The surface our binder covers is a stretch of beta sheet, largely hydrophobic, bordered by loops that offer backbone groups, histidines and a phenylalanine. It belongs to YjhB, an ADP-ribose pyrophosphatase of the NUDIX family from Micrococcales.

Here is the target: MTHAPDHPRLSGYAVVVHDGAVLLSGLTGDERWTLPGGGVDFGEHPADAAVREAREETGLEIALGDLLGIDSLVVVAGETGEQQHAVRVLYTATVVAGELAAEADGSTDRVAWHRLDGLDRLPLVELVRTALSLAGHDVPADREGVVDAG

And here is the starting design, a helical minibinder of 79 residues: DEFEEEDEDDRQYLYNEAFIRLLLEFLEDAPDMTKEEAREEAEEIAKELFPPDSDEYDRLIDIFIDFFLEVIELFRARQ

Predicted complex (target, then binder):
């Protein structure tokens, strides 16, 4: 890529589906739900970021499965109007340990299993629908997610 | 030395940029790219971040190659 967007962001996320439900984290100060995951630290593999962030956001330890895909887009960041190249690495995962618990003071403040057949009734970050589709789950696609940056 | 913390932010930016460049190259070429070719590309990019005789350089190469192998598996699973 010869283009250098402002403020590149690399992130890892996990799709954990169990018994017809998906594990989601609720955004702090926002009604929307997103996948467990977040930004990669310096020198960190995106898979390790997904595991670390999931533990922080959900209280659960996950074991990653396959790389599902990579979601790459340019968004307009925050109130500054600066462009951000967001690259989101997506994995399947299963729970191996831990107890469900939301983080006390972070970018998410809720965590829950949500039934796949009820997701059309939840406000979701568009990434969730994209990732579930890549994982082979039928979730009604919605074109309202034209802009997915806050 | 009051600027030392700014170096951490610059390193994160450069790391993200380097990884993203390499990731996109792997996605484009991986079905036909050998592991040796992937390592050559990883080395050229890692030199932008660390001297080749550093432990950090070696660690970064390991991360890039681990990711390349994941991308290969992704393409294999689609077959």
């Amino acid at each position: 890529m010869t283009h250098a967007p402002d403020h590149p962001r690399l992130s890892g996320y996990a799709v954990v589906v169990h018994d017809g439900a998906v594990l989601l984290s609720g955004l702090t100060g926002d009604e929307r739900w997103t996948l467990p995951g977040g930004g990669v630290d310096f020198g960190e593999h995106p898979a390790d970021a997904a595991v670390r962030e999931a533990r922080e956001e959900t209280g659960l330890e996950i074991a990653l499965g396959d790389l599902l895909g990579i979601d790459s887009l340019v968004v307009v960041a925050g109130e500054t109007g600066e462009q951000q190249h967001a690259v989101r690495v997506l994995y399947t995962a299963t729970v191996v340990a831990g107890e469900l618990a939301a983080e006390a003071d972070g970018s998410t403040d809720r965590v829950a299993w949500h039934r796949l057949d009820g997701l059309d009734r939840l406000p979701l970050v568009e990434l969730v629908r994209t990732a579930l589709s890549l994982a082979g789950h039928d979730v009604p696609a919605d074109r309202e997610g034209v802009v997915d940056a806050g | 030395d009051e600027f030392e913390e700014e170096d951490e932010d610059d390193r994160q930016y450069l790391y993200n940029e380097a990884f993203i460049r390499l990731l996109l190259e792997f996605l484009e070429d991986a079905p036909d790219m050998t592991k040796e070719e992937a390592r050559e590309e990883a080395e050229e990019i890692a030199k932008e971040l660390f001297p080749p005789d550093s432990d950090e350089y070696d660690r970064l190469i390991d991360i890039f190659i681990d990711f390349f192998l994941e991308v290969i598996e992704l393409f294999r699973a689609r077959q």

Every structure and outcome we discuss is a computer prediction, not a measurement. The binder's first helix runs from the target's loop around F42, past P8 and L10, to V87 and I70 on the sheet. Its third helix lies alongside, over target H45, L67 and Y91. Each variant is made from the best design so far and compared with it.

We begin with L27W and F67W. Binder L27, in the first helix, rests on target I70, and binder F67, in the third, on V89. The modelled interface deteriorates. W27 reaches target G69 as well as I70, while W67 leaves V89 for L67 and I70. Binder L23 loses its hold on I70, so the tryptophans may be crowding that spot.

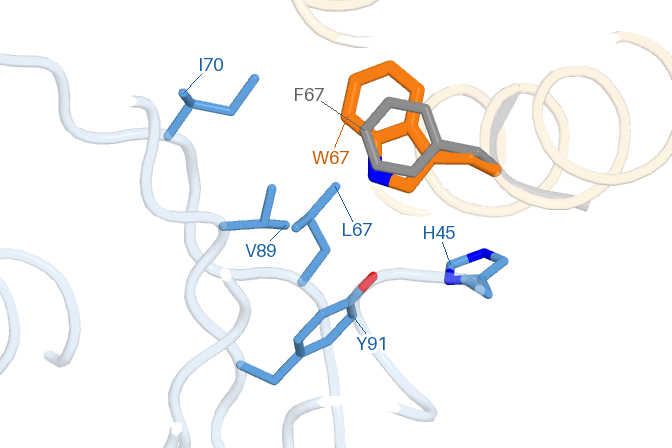
F67W near target L67, I70 and V89, with the old side chain gray, the new one orange and target residues blue. Here and below, any dashes link polar atoms that lie close in one sampled model; a bond that most other predictions lack is treated as absent in the text.

Next come F67H and E70G, replacing the ring on target V89 and a glutamate that lies against target L67 and Y91, hydrogen bonding to the latter. This pair is computed to be unfavorable. Both replacements only graze the target, and a new bond from binder D66 to target H45 apparently cannot compensate. Glycine may also loosen the helix.

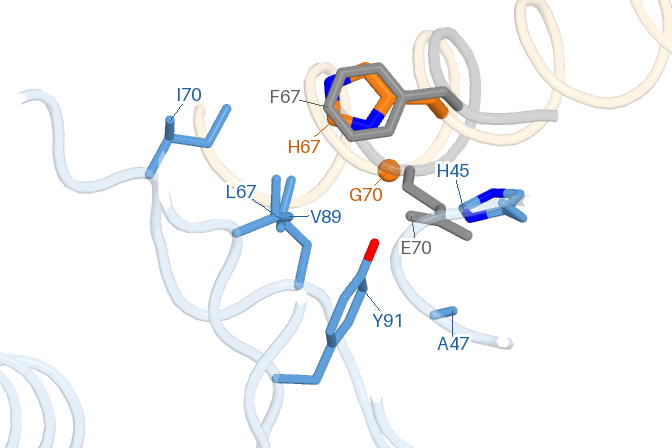
F67H and E70G beside target H45, L67, V89 and Y91.

With E17Q, R59E and R78A we move to the binder's rim, where the original residues just brush target P8, G43 and L68, respectively. The modelled interface deteriorates here too. Q17 still skims P8, and the other positions make no lasting contact. The contacts explain little, though removing arginines makes an acidic binder more negative against an acidic target.

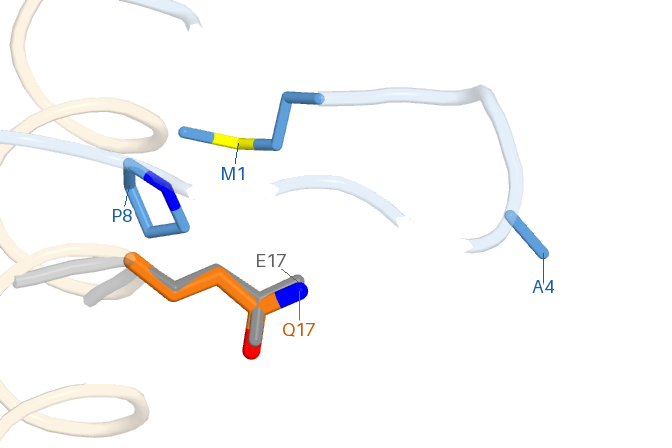
E17Q near target M1, A4 and P8.

Now consider N16L, F19Y and L27E, all in the first helix. Binder N16 hydrogen bonds to the backbone of target P8, F19 sits on L10 and P46, and L27 covers I70. The result is computed to be highly unfavorable, and the binder can no longer be placed reliably. Plausibly, it is costly to remove a hydrogen-bonding amide while bringing polar groups onto hydrophobic patches, but we cannot divide the blame.

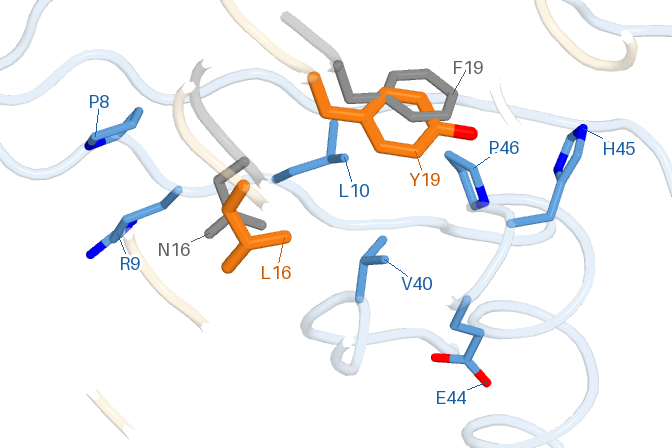
N16L and F19Y with target P8, L10 and P46.

L27F and L74T alter the binder leucines that touch target I70 and, from the third helix, target L67 and G69. The modelled interface deteriorates. F27 stays on I70, but T74 keeps only L67, suggesting that a shorter, more polar side chain covers this edge less well. Farther away, binder E56 replaces F50 against target F42.

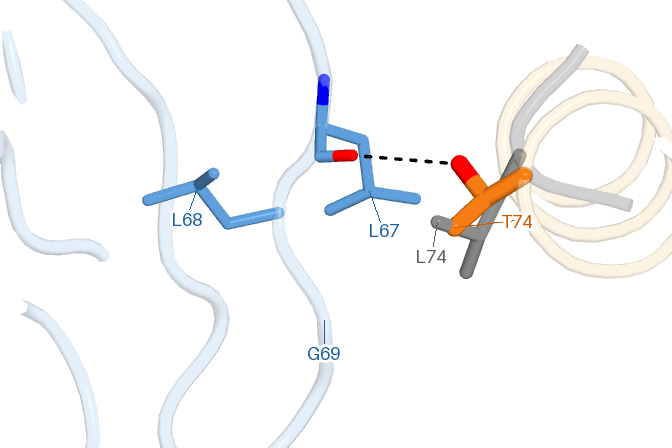
L74T next to target L67, L68 and G69.

Our next variant combines Q12S, D58E and I63T. Binder Q12 hydrogen bonds to the backbone of target V40 and F42, D58 has no stable partner, and I63 leans on target H45. The combination is computed to be unfavorable. T63 still meets H45, and S12 keeps the bond to F42 but seems too short to reach V40. Binder N16 also shifts its backbone bond from target P8 to L10.

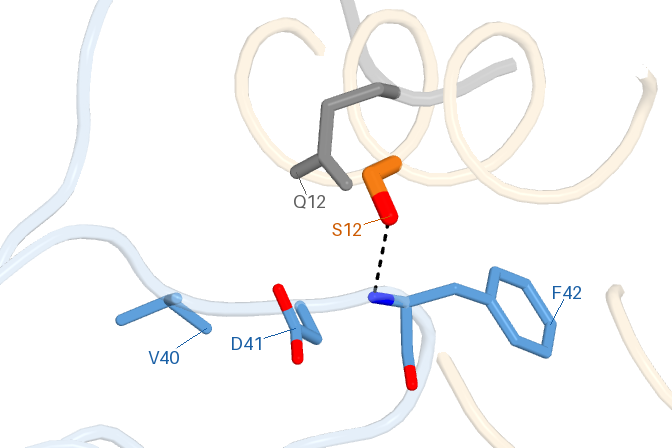
Q12S beside target V40, D41 and F42.

What about Y15H, N16A and I20R? Binder Y15 lies on target F42 and G43 and bonds to the backbone of E44, N16 bonds to target P8, and I20 rests on V87. The modelled interface deteriorates sharply. H15 preserves the tyrosine's contacts, but A16 cannot make the P8 bond, and R20 abandons V87 for P8 and H85. Binder Q12 also loses its bond to F42, so the damage probably reflects several losses along this helix.

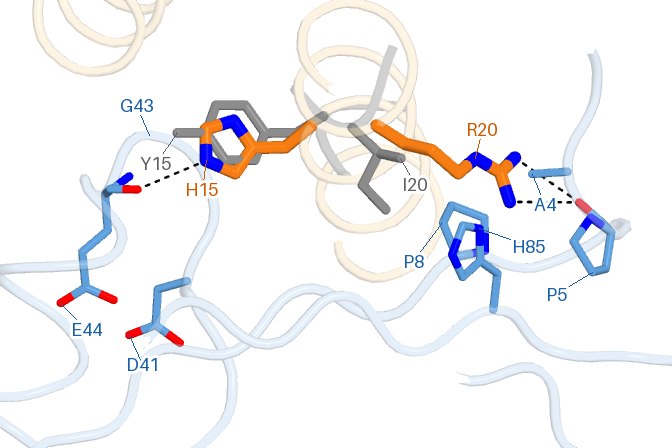
Y15H and I20R with target P8, G43, E44 and H85.

Then we have L24A, F67Y and L74M. Binder L24 hardly reaches target H85, whereas F67 contacts V89 and L74 contacts L67 and G69. These changes are computed to be strongly unfavorable. M74 keeps the leucine's partners, A24 falls out of contact, and Y67 moves to target I70, which binder L27 loses. The added hydroxyl may fit poorly near V89, although nothing isolates its effect.

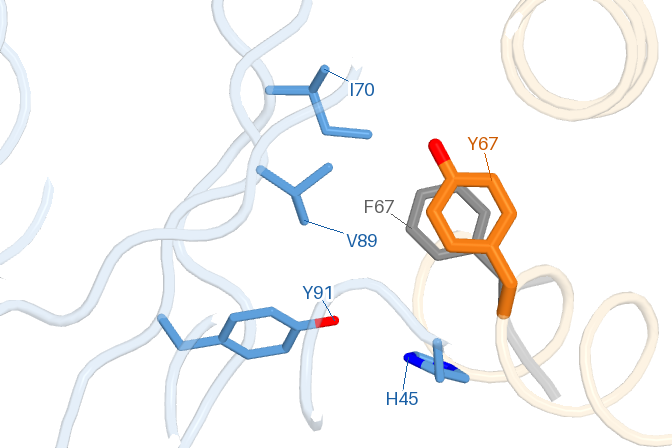
F67Y among target H45, I70, V89 and Y91.

Q12M and F19M put methionine where the binder bonds to the backbone of target V40 and F42, and where it covers L10 and P46. We see a large deterioration in the modelled interface. M19 retains its partners, but M12 merely brushes F42, and binder N16 lets go of target P8. Methionine cannot stand in for an amide's hydrogen bonds, which makes their loss a likely cause.

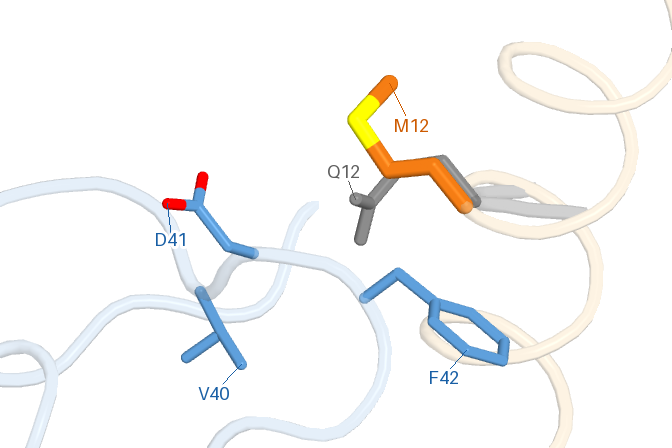
Q12M alongside target V40, D41 and F42.

Take Y13D, E17A and D66S. Binder Y13 lies against target P8, E17 only skims that proline, and D66 only skims target H45. The modelled interface improves. D13 now touches and hydrogen bonds to target H7, and binder Y15 adds contact with V40. A carboxylate is a good partner for histidine, though removing the acids at 17 and 66 could also contribute. All three changes carry forward.

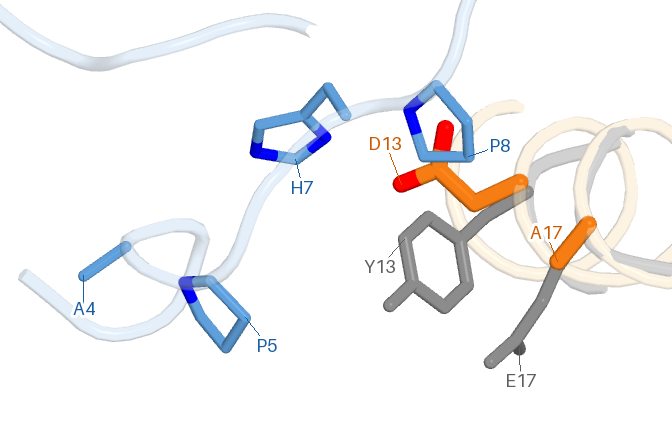
Y13D and E17A near target H7 and P8.

On that background we try Y15F and F19L. Binder Y15 now covers target V40, F42 and G43 while bonding to the E44 backbone, and F19 spans target L10 and P46. The pair is computed to be very unfavorable. Without the hydroxyl, F15 loses the E44 bond, along with V40, and L19 no longer reaches P46. Both substitutions look conservative, yet each seems to remove a working part of the side chain.

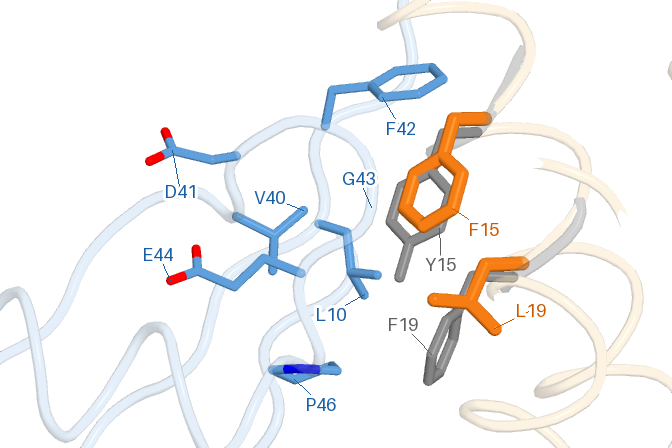
Y15F and F19L with target L10, F42, E44 and P46.

F50L and E70Q involve a binder loop residue resting on target F42, and the glutamate that lies on target L67 and currently bonds to H45 and Y91. Together they are computed to be favorable. L50 stays on F42, joined by binder L49. Q70 keeps L67 and the Y91 bond, while binder S66 takes over bonding to H45. The smaller leucine may make room for its neighbor, and the amide may offer the Y91 bond without the cost of burying a charge. Both changes join the best design so far.

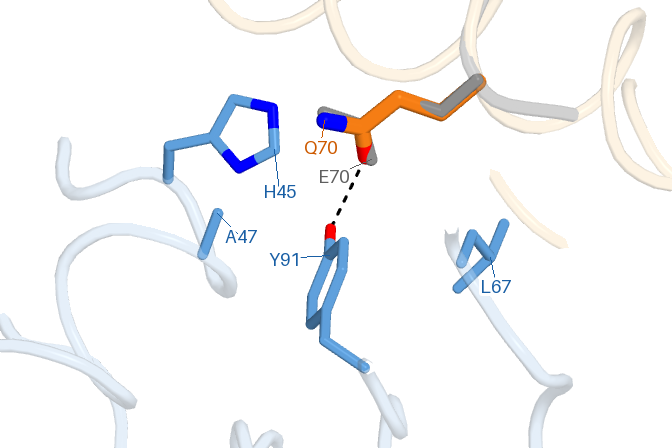
E70Q beside target H45, L67 and Y91.

Next, A17F and E48K accompany L50F, which restores the original ring against target F42. Binder A17 scarcely touches target P8, and E48, in the second helix, has no regular contact. The modelled interface deteriorates. F17 settles on P8 and K48 stays free, but binder L49 loses F42 and Y15 loses V40. That fits the idea that leucine at 50 lets its neighbors pack better, without proving it.

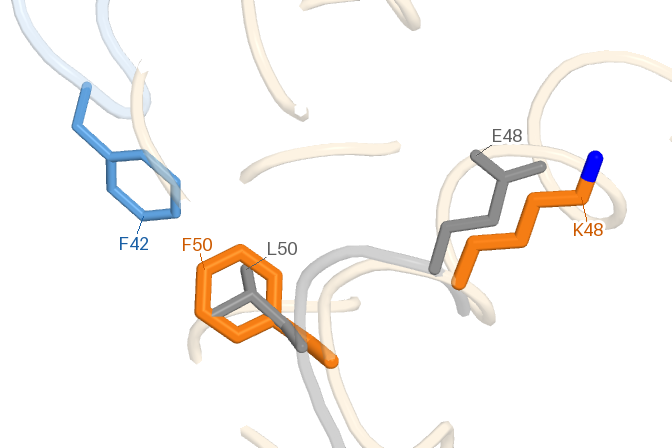
L50F and E48K shown with target F42.

We turn to Y15N, I20L and S66P. Binder Y15 grips the target's F42 loop, I20 sits on target V87, and S66 bonds to H45. This variant is computed to be severely unfavorable, with no trustworthy placement from which to read contacts. Asparagine lacks tyrosine's reach and ring, and proline may distort the third helix, so there is more than one possible cause.

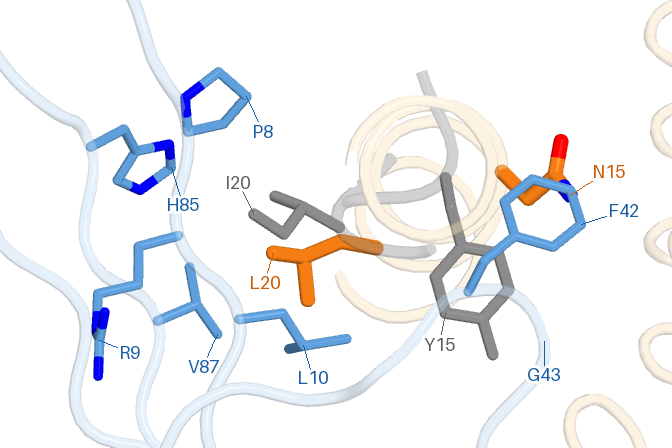
I20L and Y15N, overlaid on the earlier design's pose, near target F42, G43 and V87.

Another variant brings Y15W, F19E and L23Y, replacing the binder's tyrosine on the F42 loop, its phenylalanine on target L10 and P46, and its leucine on I70. The modelled interface deteriorates greatly. Y23 holds I70, but W15 loses V40 and the E44 bond, and E19 loses P46. Binder L49 and L50 both leave F42. Tryptophan may be too bulky there, and a charge probably suits the hydrophobic L10 patch poorly.

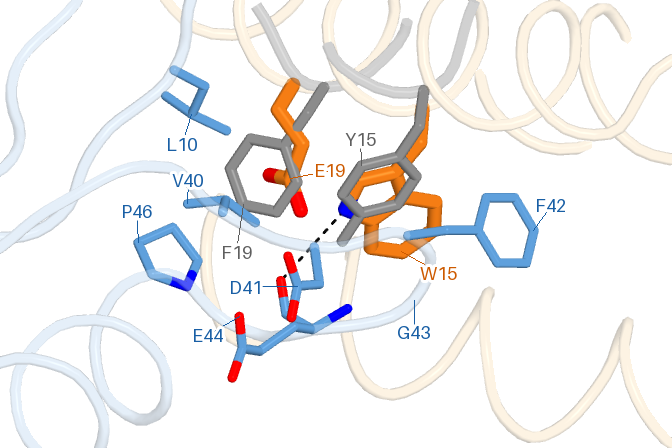
Y15W and F19E among target L10, F42, E44 and P46.

Now pair Y15F with I20Y, changing the binder residue that bonds to the target's E44 backbone and the one resting on V87. The outcome is computed to be strongly unfavorable. Y20 keeps V87 and adds target P8 and H85, while F15 stays on the loop without the E44 bond. Binder L27 and L49 lose their contacts. The missing hydroxyl is again a suspect.

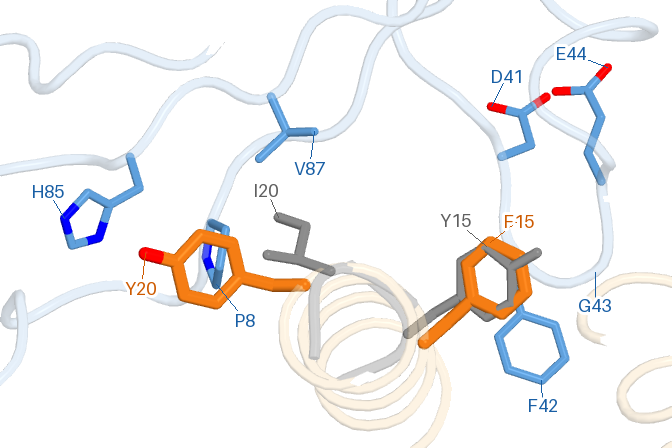
Y15F and I20Y with target F42, E44, H85 and V87.

And suppose I20Y comes with N16H? Binder I20 touches target V87, and N16 touches P8 and L10, bonding to the P8 backbone. The modelled interface is essentially unchanged in quality, so neither change is kept. Y20 again spans P8, H85 and V87. H16 bonds to the backbone of target L10 and V40, perhaps offsetting the bonds lost from binder Q12 to F42 and D13 to H7. Since Y20 is tolerated here, Y15F looks the likelier problem in the previous variant, unless H16 is compensating.

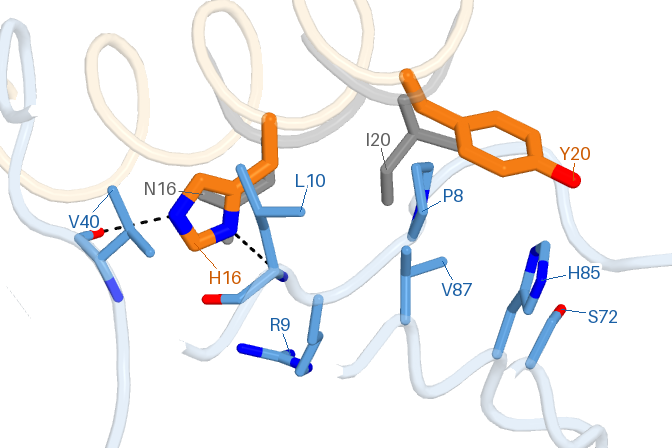
N16H and I20Y near target P8, L10, V40 and V87.

The best design overall therefore carries Y13D, E17A, F50L, D66S and E70Q, and its modelled interface is confidently placed and improves on the start.

Its sequence is: DEFEEEDEDDRQDLYNAAFIRLLLEFLEDAPDMTKEEAREEAEEIAKELLPPDSDEYDRLIDIFISFFLQVIELFRARQ

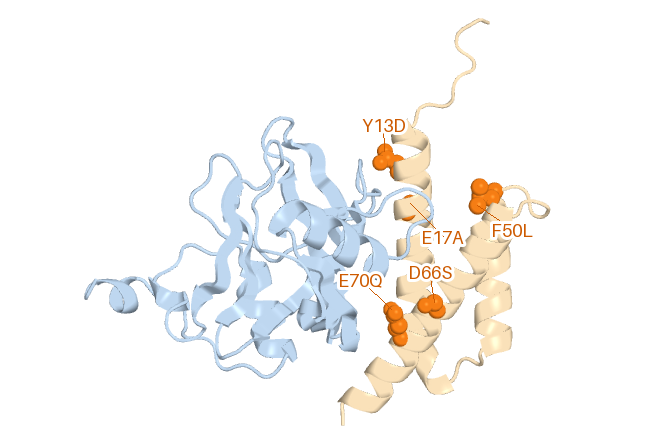
The final complex, with the target pale blue, the binder pale orange and the changed side chains as orange spheres.

So what does this target want? Because changes always came in groups, the lessons for single positions are inferences. The predictions favor a first helix that hydrogen bonds to the target's loop backbone, through glutamine at 12, tyrosine at 15 and asparagine, or possibly histidine, at 16. They favor hydrophobic cover beside those bonds: binder F19 on target L10 and P46, I20 on V87, L23 and L27 on I70, and L49 and L50 on F42. In the third helix they favor keeping F67 and L74, with glutamine at 70 bonding to target Y91. Small polar residues, binder D13 and S66, appear to suit target H7 and H45.

The predictions argue against trading the backbone-bonding side chains for nonpolar ones, placing charges on the hydrophobic patches, crowding target I70 with larger rings, and putting glycine or proline in the third helix. Above all, they favor leaving binder Y15 and F19 alone, since every variant that replaces either is computed to be strongly unfavorable.